# Side-chain replacements in a nanobody against a plasmid stabilization protein

A lone aspartate marked one edge of the site, beside a largely nonpolar helical surface that also had a pair of glutamates and a lysine on its rim. The target was a plasmid stabilization protein from an unclassified Opitutaceae bacterium, possibly just one domain of it, and the binder was a nanobody.

Target: MVAELDFKVGLTEEAIADLAGIVKFIARTSPDMASHVGARLLAVADSLAHLPHRGSPVKARKDMRKVFCWSYALYYRIRTAERLVEVLRIWDTRRNPDELILPRK

Starting nanobody: QVQLQESGGGLVQAGDSLRLSCAASGRTIGIIGMGWFRQAPGKEREFVAASSLGTDYADSVKGRFTISRNNAKNTVYLQMNSLKPEDTAVYYCVAGFFIGDVEFVLRNNLVYWGQGTQVTVSS

The two are predicted to dock like this:
Amino acid sequence: MVAELDFKVGLTEEAIADLAGIVKFIARTSPDMASHVGARLLAVADSLAHLPHRGSPVKARKDMRKVFCWSYALYYRIRTAERLVEVLRIWDTRRNPDELILPRK
Amino acid sequence: QVQLQESGGGLVQAGDSLRLSCAASGRTIGIIGMGWFRQAPGKEREFVAASSLGTDYADSVKGRFTISRNNAKNTVYLQMNSLKPEDTAVYYCVAGFFIGDVEFVLRNNLVYWGQGTQVTVSS
């Protein structure tokens, strides 16, 4: 791996919408908890700048990996040539997994 | 993909009031909060006020400025009372995700910026 150089981390529009949805849902009952959860999820995303290959494989998607933060899974892909980690979805694993749609390729 | 349009700036005298408005359009689904920063000539851009999951103000404007928001219109307002010459600046609207580390949020385009509106307060 490129141990001396960090990747840049970016969120796709879908991941931003996922994160906003999570934060808005929690905020209906606890704005403080929503802020805490949102901040932690972003910190986990940012941490992928280091050693992004540490994430777990995604079934049937060799181009993707995932990491967990509490009950949330952050799905991402590594674009090595661009030195970019793209966070694709932020998913509450307590939801029906059939509802999760991952982008092709 | 989110466009922010500020309005309401201008030239006023010390002690006067102004109301700034900023409307967001485009793909607004990721907007958790809206707020205002300002930049005076020769100074760094500084935080003024934000309306997100709560409301926050810079110490220099507390009690004089009031932020409010109409979520149905994706619009934020800044009511600026008792203006001082020190309030002279370009005021920038911001919208997006105001949670977590500010540096990471800015680096990853989780916030959108307006073009700015000039506020000038003369003695």

All structures were computed, and each change in binding is a prediction drawn from the modeled interface rather than a measurement. Numbering runs sequentially along each chain, without an antibody scheme.

At the start, the nanobody's CDR1 lay along the target helix running from Glu13 to Lys24, and CDR2 met Ala34 and Ser35. CDR3 covered the target's Leu19, Val23 and Leu42 and reached the aspartate, Asp46. Each mutant was built on the best design so far, the incumbent, and compared with it.

## Gly30Leu/Ile99Met

Gly30Leu/Ile99Met was expected to leave the complex about as stable as before. In CDR1, Leu30 rested against the target's Glu13, Ile16 and Ala17, where glycine had only grazed the helix, and neighboring Ile31 gained a backbone hydrogen bond to the target's Lys24. In CDR3, Met99 kept the target's Ser35, Gly38 and Ala39 but lost Val23. Gains and losses may have canceled, and the starting design stayed.

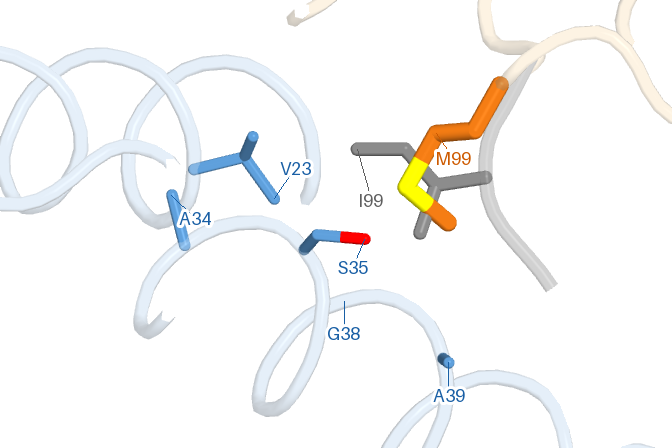
Ile99Met beside the target's Val23, Ser35, Gly38 and Ala39, with the old side chain gray, the new one orange and target residues blue. These views use one predicted model apiece and draw its polar contacts as dashes; some don't hold up in repeat predictions, and the text doesn't count them.

## Ile29Glu

The modeled complex suggested that Ile29Glu tightened binding greatly. Glutamate gave up the isoleucine's contact with the target's Ala17 and kept the backbone hydrogen bond to Lys24. Elsewhere, the binder's Ile31 bonded to Lys24 and Phe97 reached Ala20. The loop may have settled better, or favored a negative charge near the lysine, but no new salt bridge appeared and the contacts hardly explained so large a gain. This became the incumbent.

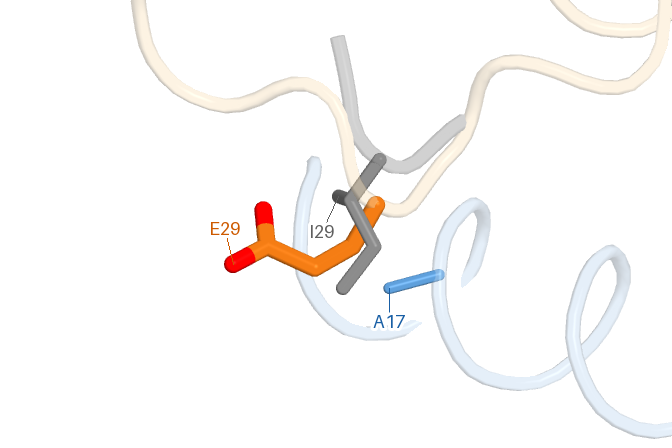
Ile29Glu next to the target's Ala17.

## Arg107His

In the Arg107His mutant, predicted binding was about as strong as in the incumbent. The CDR3 arginine's salt bridge to the target's Asp46 became a hydrogen bond from histidine, so a polar partner apparently sufficed here without a full positive charge. Arg107 was kept.

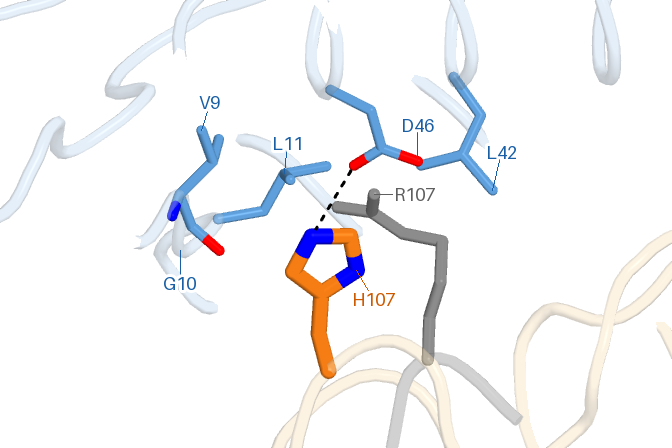
Arg107His with the target's Leu11, Leu42 and Asp46.

## Ile99Leu/Asn109Asp

For Ile99Leu/Asn109Asp, the computation gave tighter binding. In the incumbent, Ile99 had been leaning only on the target's Ser35, whereas leucine, which branches farther from the backbone, also covered Gly38 and Ala39. Asp109 remained as peripheral as the asparagine, brushing Val9 and Ile16, and the binder's Phe104 lost the target's Leu42. Better coverage at position 99 was a plausible cause, though it was not isolated. Both replacements were carried forward.

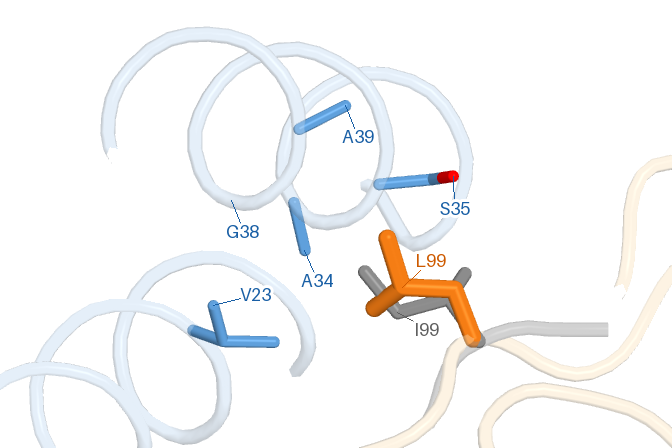
Ile99Leu against the target's Ser35, Gly38 and Ala39.

## Gly30Asp/Leu53Ile/Leu99Trp

Gly30Asp/Leu53Ile/Leu99Trp was expected to weaken the complex severely. The mutant could not be placed reliably, so its contacts were unknown. Leu53 and Leu99 had together covered the target's Val23, Ala34, Ser35, Gly38 and Ala39. Tryptophan might have crowded that surface, isoleucine might have fitted it poorly, or Asp30 might have been repelled by the target's Glu13. None was kept.

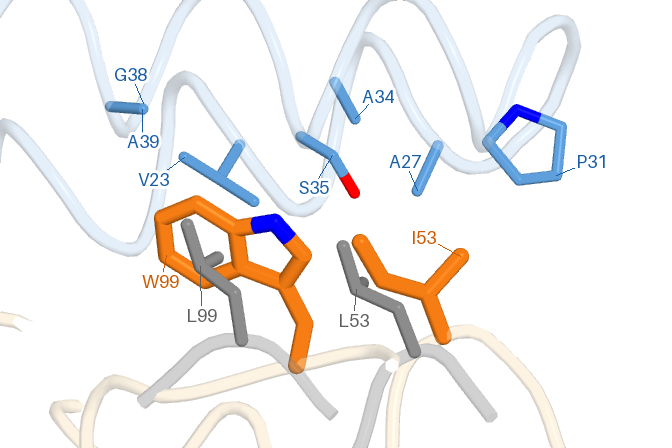
Leu53Ile and Leu99Trp around the target's Val23, Ala34, Ser35 and Gly38.

## Glu29Ile/Gly30Lys

Modeling suggested that Glu29Ile/Gly30Lys loosened binding sharply, and no trustworthy arrangement of the complex emerged. The pair undid the favorable replacement at position 29 and put a long cation where glycine had skimmed the target's Ile16, Ala17 and Ala20. Either could have contributed, and the incumbent stood.

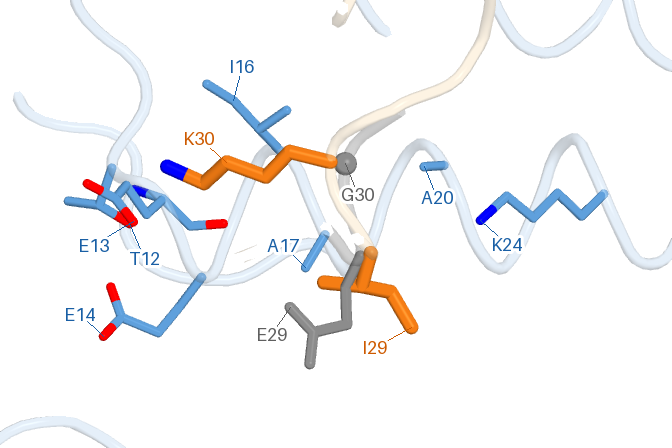
Glu29Ile and Gly30Lys, superimposed on the earlier pose, near the target's Glu13, Ile16, Ala17 and Lys24.

## Asp56Tyr/Leu99Met

With Asp56Tyr/Leu99Met, the predicted association was stronger than the incumbent's. Flexible Met99 kept the target's Ser35 and Gly38 and traded Ala39 for the larger Val23. Position 56 in CDR2 had no lasting contact as either residue. The methionine may have fitted better, but an indirect effect of the tyrosine was also possible. Both were adopted.

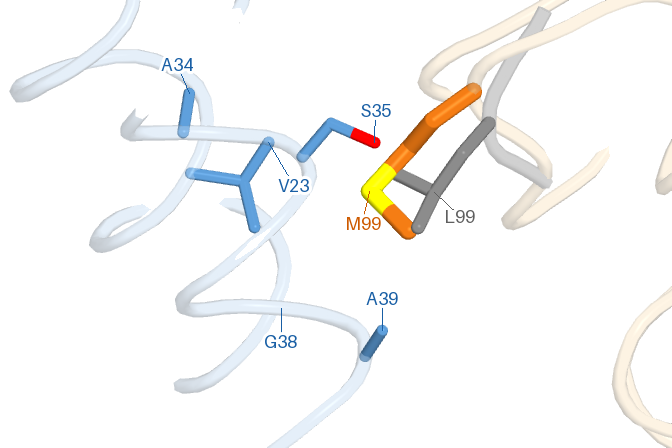
Leu99Met among the target's Val23, Ser35, Gly38 and Ala39.

## Gly30Leu/Ile32Leu/Gly54Asp

Computed binding was tighter for Gly30Leu/Ile32Leu/Gly54Asp. Leu30 filled the space over the target's Glu13, Ile16 and Ala17, while Leu32 held Val23 and Lys24 but released Ala20. Position 54 stayed clear of the target. The binder's Tyr112 gained a hydrogen bond to Glu13, although Glu29 lost its bond to Lys24 and Met99 lost Val23.

Burying more of the helix under Leu30 was an appealing explanation, but the same leucine had brought no net gain alongside Ile99Met earlier, so context probably mattered. All three entered the incumbent.

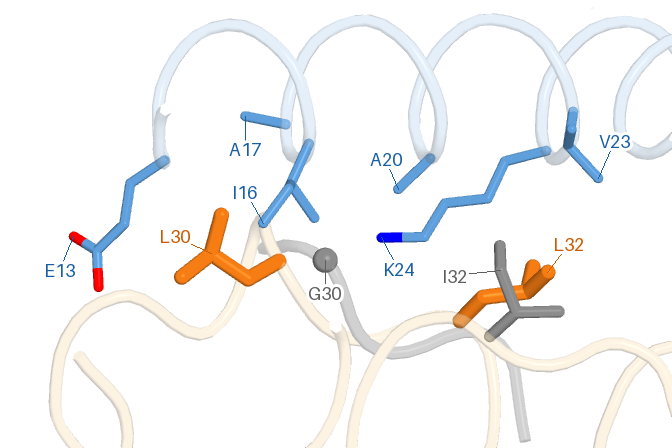
Gly30Leu and Ile32Leu along the target's Glu13, Ile16, Ala17, Val23 and Lys24.

## Arg107Phe

Arg107Phe was expected to destabilize the complex greatly. The salt bridge to the target's Asp46 vanished, and phenylalanine found no stable contact in its place. Unlike histidine, its ring cannot donate a conventional hydrogen bond, which probably explained the difference between them. Arginine stayed.

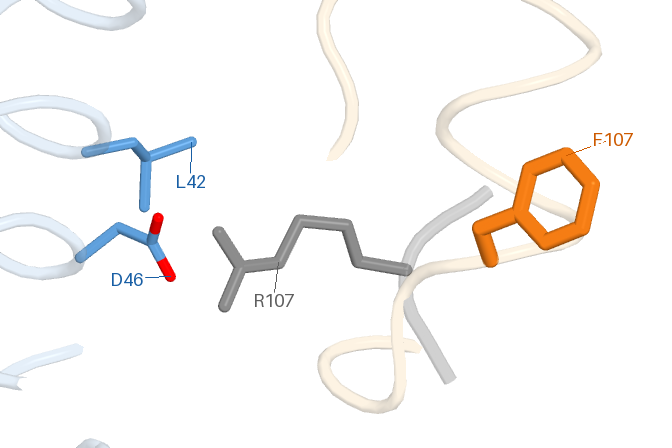
Arg107Phe near the target's Leu42 and Asp46.

## Leu30Arg/Ile31Gln/Leu110Trp

The model indicated that Leu30Arg/Ile31Gln/Leu110Trp loosened binding drastically, and it left the mutant's position uncertain. Leu30 and Leu110 had both rested on the target's Ile16, with Leu110 also meeting Leu11 and Leu42. A charge at one position and a bulky ring at the other may have disrupted this nonpolar cluster. Ile31 had bonded through its backbone, so glutamine's effect was harder to guess. The mutant was dropped.

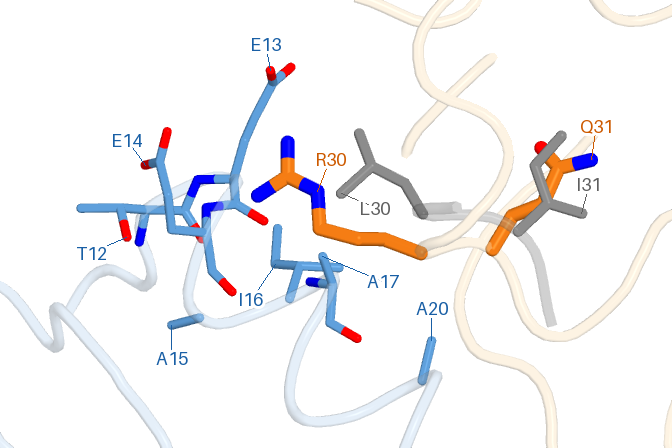
Leu30Arg and Ile31Gln, superimposed on the earlier pose, beside the target's Glu13, Ile16, Ala17 and Ala20.

## Phe97Asp/Arg107His/Tyr112Thr

In the Phe97Asp/Arg107His/Tyr112Thr mutant, predicted binding was far weaker, with no dependable docking geometry. Phe97 had sat on the target's Leu19, Ala20, Val23 and Leu42, where burying a carboxylate should be costly. Threonine was probably too short to preserve Tyr112's hydrogen bond to Glu13. Histidine had been tolerated in an earlier background, making the other two likelier causes. None was retained.

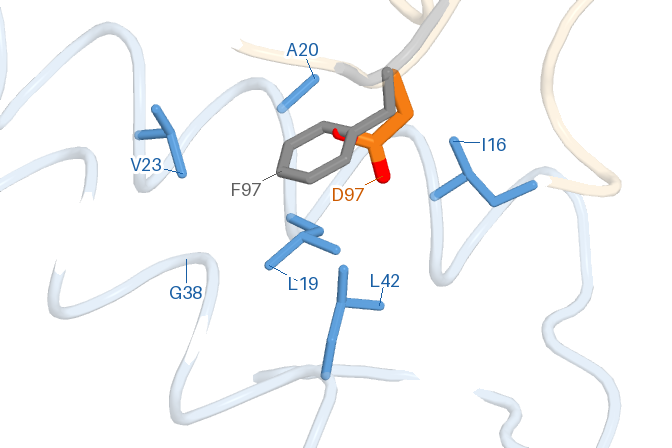
Phe97Asp, superimposed on the earlier pose, facing the target's Leu19, Ala20, Val23 and Leu42.

## Arg107Leu/Leu110Val

The calculation gave much weaker binding for Arg107Leu/Leu110Val. Leu107 lost the salt bridge to the target's Asp46 and engaged nothing else consistently, echoing phenylalanine. The shorter Val110 kept Ile16 but no longer reached Leu11 or Leu42. The binder's Phe104 regained Leu42, evidently without compensating, and the incumbent remained.

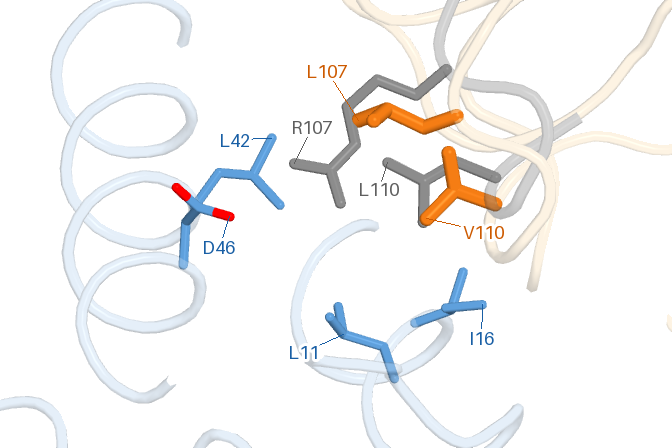
Arg107Leu and Leu110Val with the target's Leu11, Ile16, Leu42 and Asp46.

## Glu29Ile/Asp109Gly

Glu29Ile/Asp109Gly was expected to weaken the complex greatly, and it yielded no credible placement. Glu29 had only skirted the target's Ala17, Ala20 and Lys24, and Asp109 had grazed Ile16, so direct contacts explained little. Loss of negative charge or altered loop shape may have mattered, and the result agreed with the earlier preference for glutamate at position 29. Both acidic residues stayed.

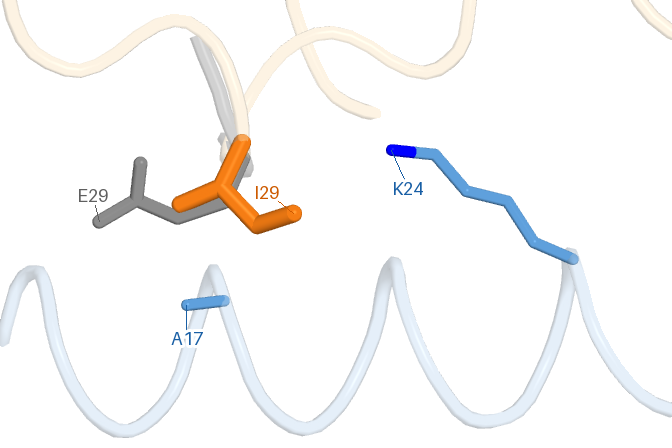
Glu29Ile, superimposed on the earlier pose, near the target's Ala17 and Lys24.

## Leu53Gly

The modeled complex suggested that Leu53Gly loosened binding substantially. Leucine had bridged the target's Val23, Ala34 and Ser35, and glycine maintained none of those contacts. As a single replacement, this argued that the CDR2 side chain was an important nonpolar anchor, though added loop flexibility might also have hurt. Leu53 was kept.

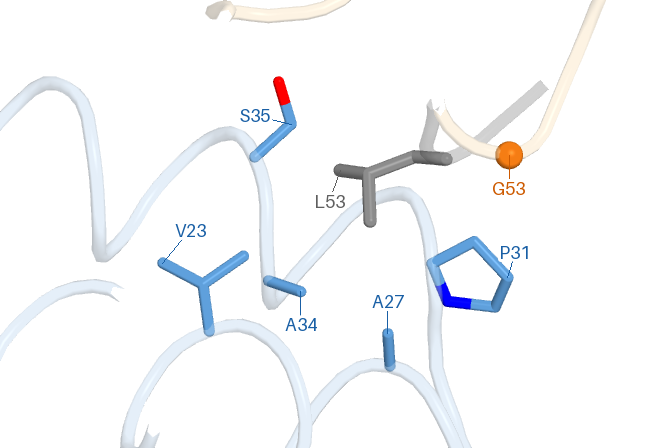
Leu53Gly opposite the target's Val23, Ala34 and Ser35.

## Leu30Gly/Met99Ile

With Leu30Gly/Met99Ile, the predicted interaction was weaker than the incumbent's. Glycine merely skimmed the helix where Leu30 had covered the target's Glu13, Ile16 and Ala17, and Ile99 held Ser35 and Gly38 but not Ala39. The pair whose introduction had been neutral in the starting design thus appeared useful in this background, and Leu30 and Met99 stayed.

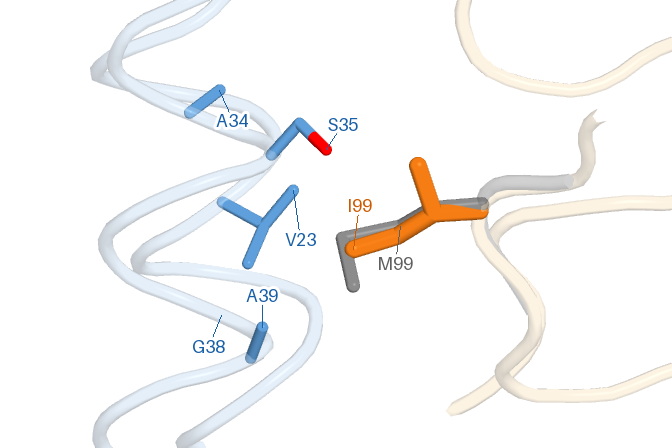
Met99Ile beside the target's Ser35, Gly38 and Ala39.

## Phe97Trp

Computed binding was far weaker for Phe97Trp. Tryptophan kept the target's Leu19, Ala20, Val23 and Leu42 and added Gly38, while the binder's Arg107 picked up Leu42. The contacts alone did not explain the loss. The larger ring may have strained a space that suited phenylalanine, and the replacement was rejected.

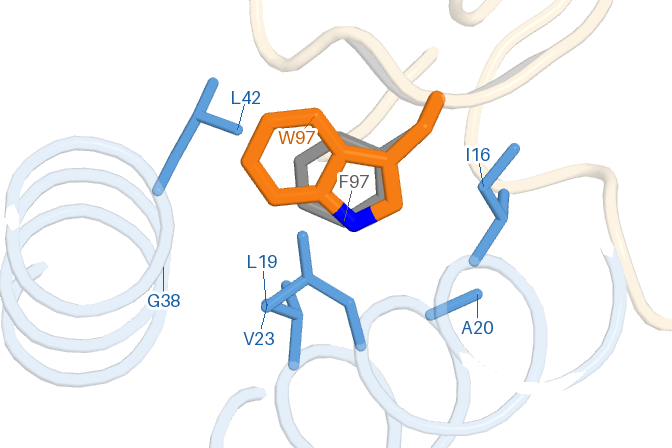
Phe97Trp against the target's Leu19, Ala20, Val23, Gly38 and Leu42.

## The resulting design

The best design overall carried Ile29Glu/Gly30Leu/Ile32Leu/Gly54Asp/Asp56Tyr/Ile99Met/Asn109Asp. Its interface was modeled with confidence, and it was predicted to bind far better than the starting nanobody.

Final nanobody: QVQLQESGGGLVQAGDSLRLSCAASGRTELILGMGWFRQAPGKEREFVAASSLDTYYADSVKGRFTISRNNAKNTVYLQMNSLKPEDTAVYYCVAGFFMGDVEFVLRNDLVYWGQGTQVTVSS

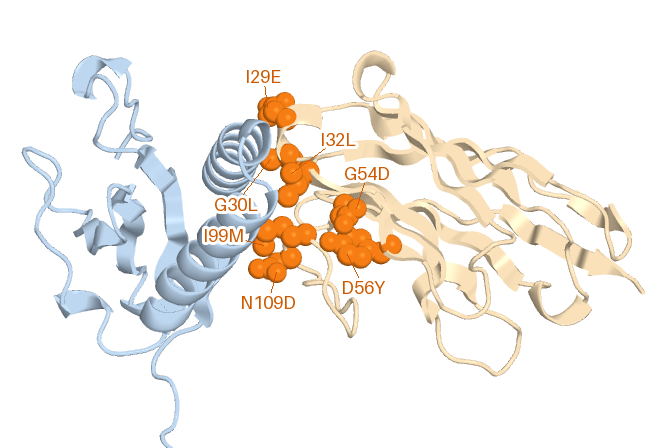
The whole final complex, with the target pale blue, the nanobody pale orange and side chains that differ from the start as orange spheres.

## What the target asked of a binder

The predictions favored well-fitted nonpolar side chains at the center. Phe97 covered the target's Leu19, Ala20, Val23 and Leu42, and Leu53 covered Val23, Ala34 and Ser35, with single replacements supporting both. Evidence from combined replacements favored Leu110 over Leu11, Ile16 and Leu42, Leu30 over Ile16 and Ala17, and methionine or leucine at position 99 over Ser35 and Gly38.

At the rim, the predictions favored a hydrogen-bond donor at binder position 107 for the target's Asp46, either arginine or, in the one background where it was tried alone, histidine. They also favored glutamate over isoleucine at position 29, for reasons the contacts left unclear. The binder's Arg27 and Tyr112 engaged the target's Glu13, and Ile31's backbone met Lys24, but none was tested alone.

The clearest things to avoid were a nonpolar residue facing Asp46, removing the side chain at position 53 and enlarging Phe97 to tryptophan. Charges at positions 30 or 97 and tryptophan at 99 or 110 appeared only in combinations with poor predicted binding, so they remained suspect rather than individually ruled out.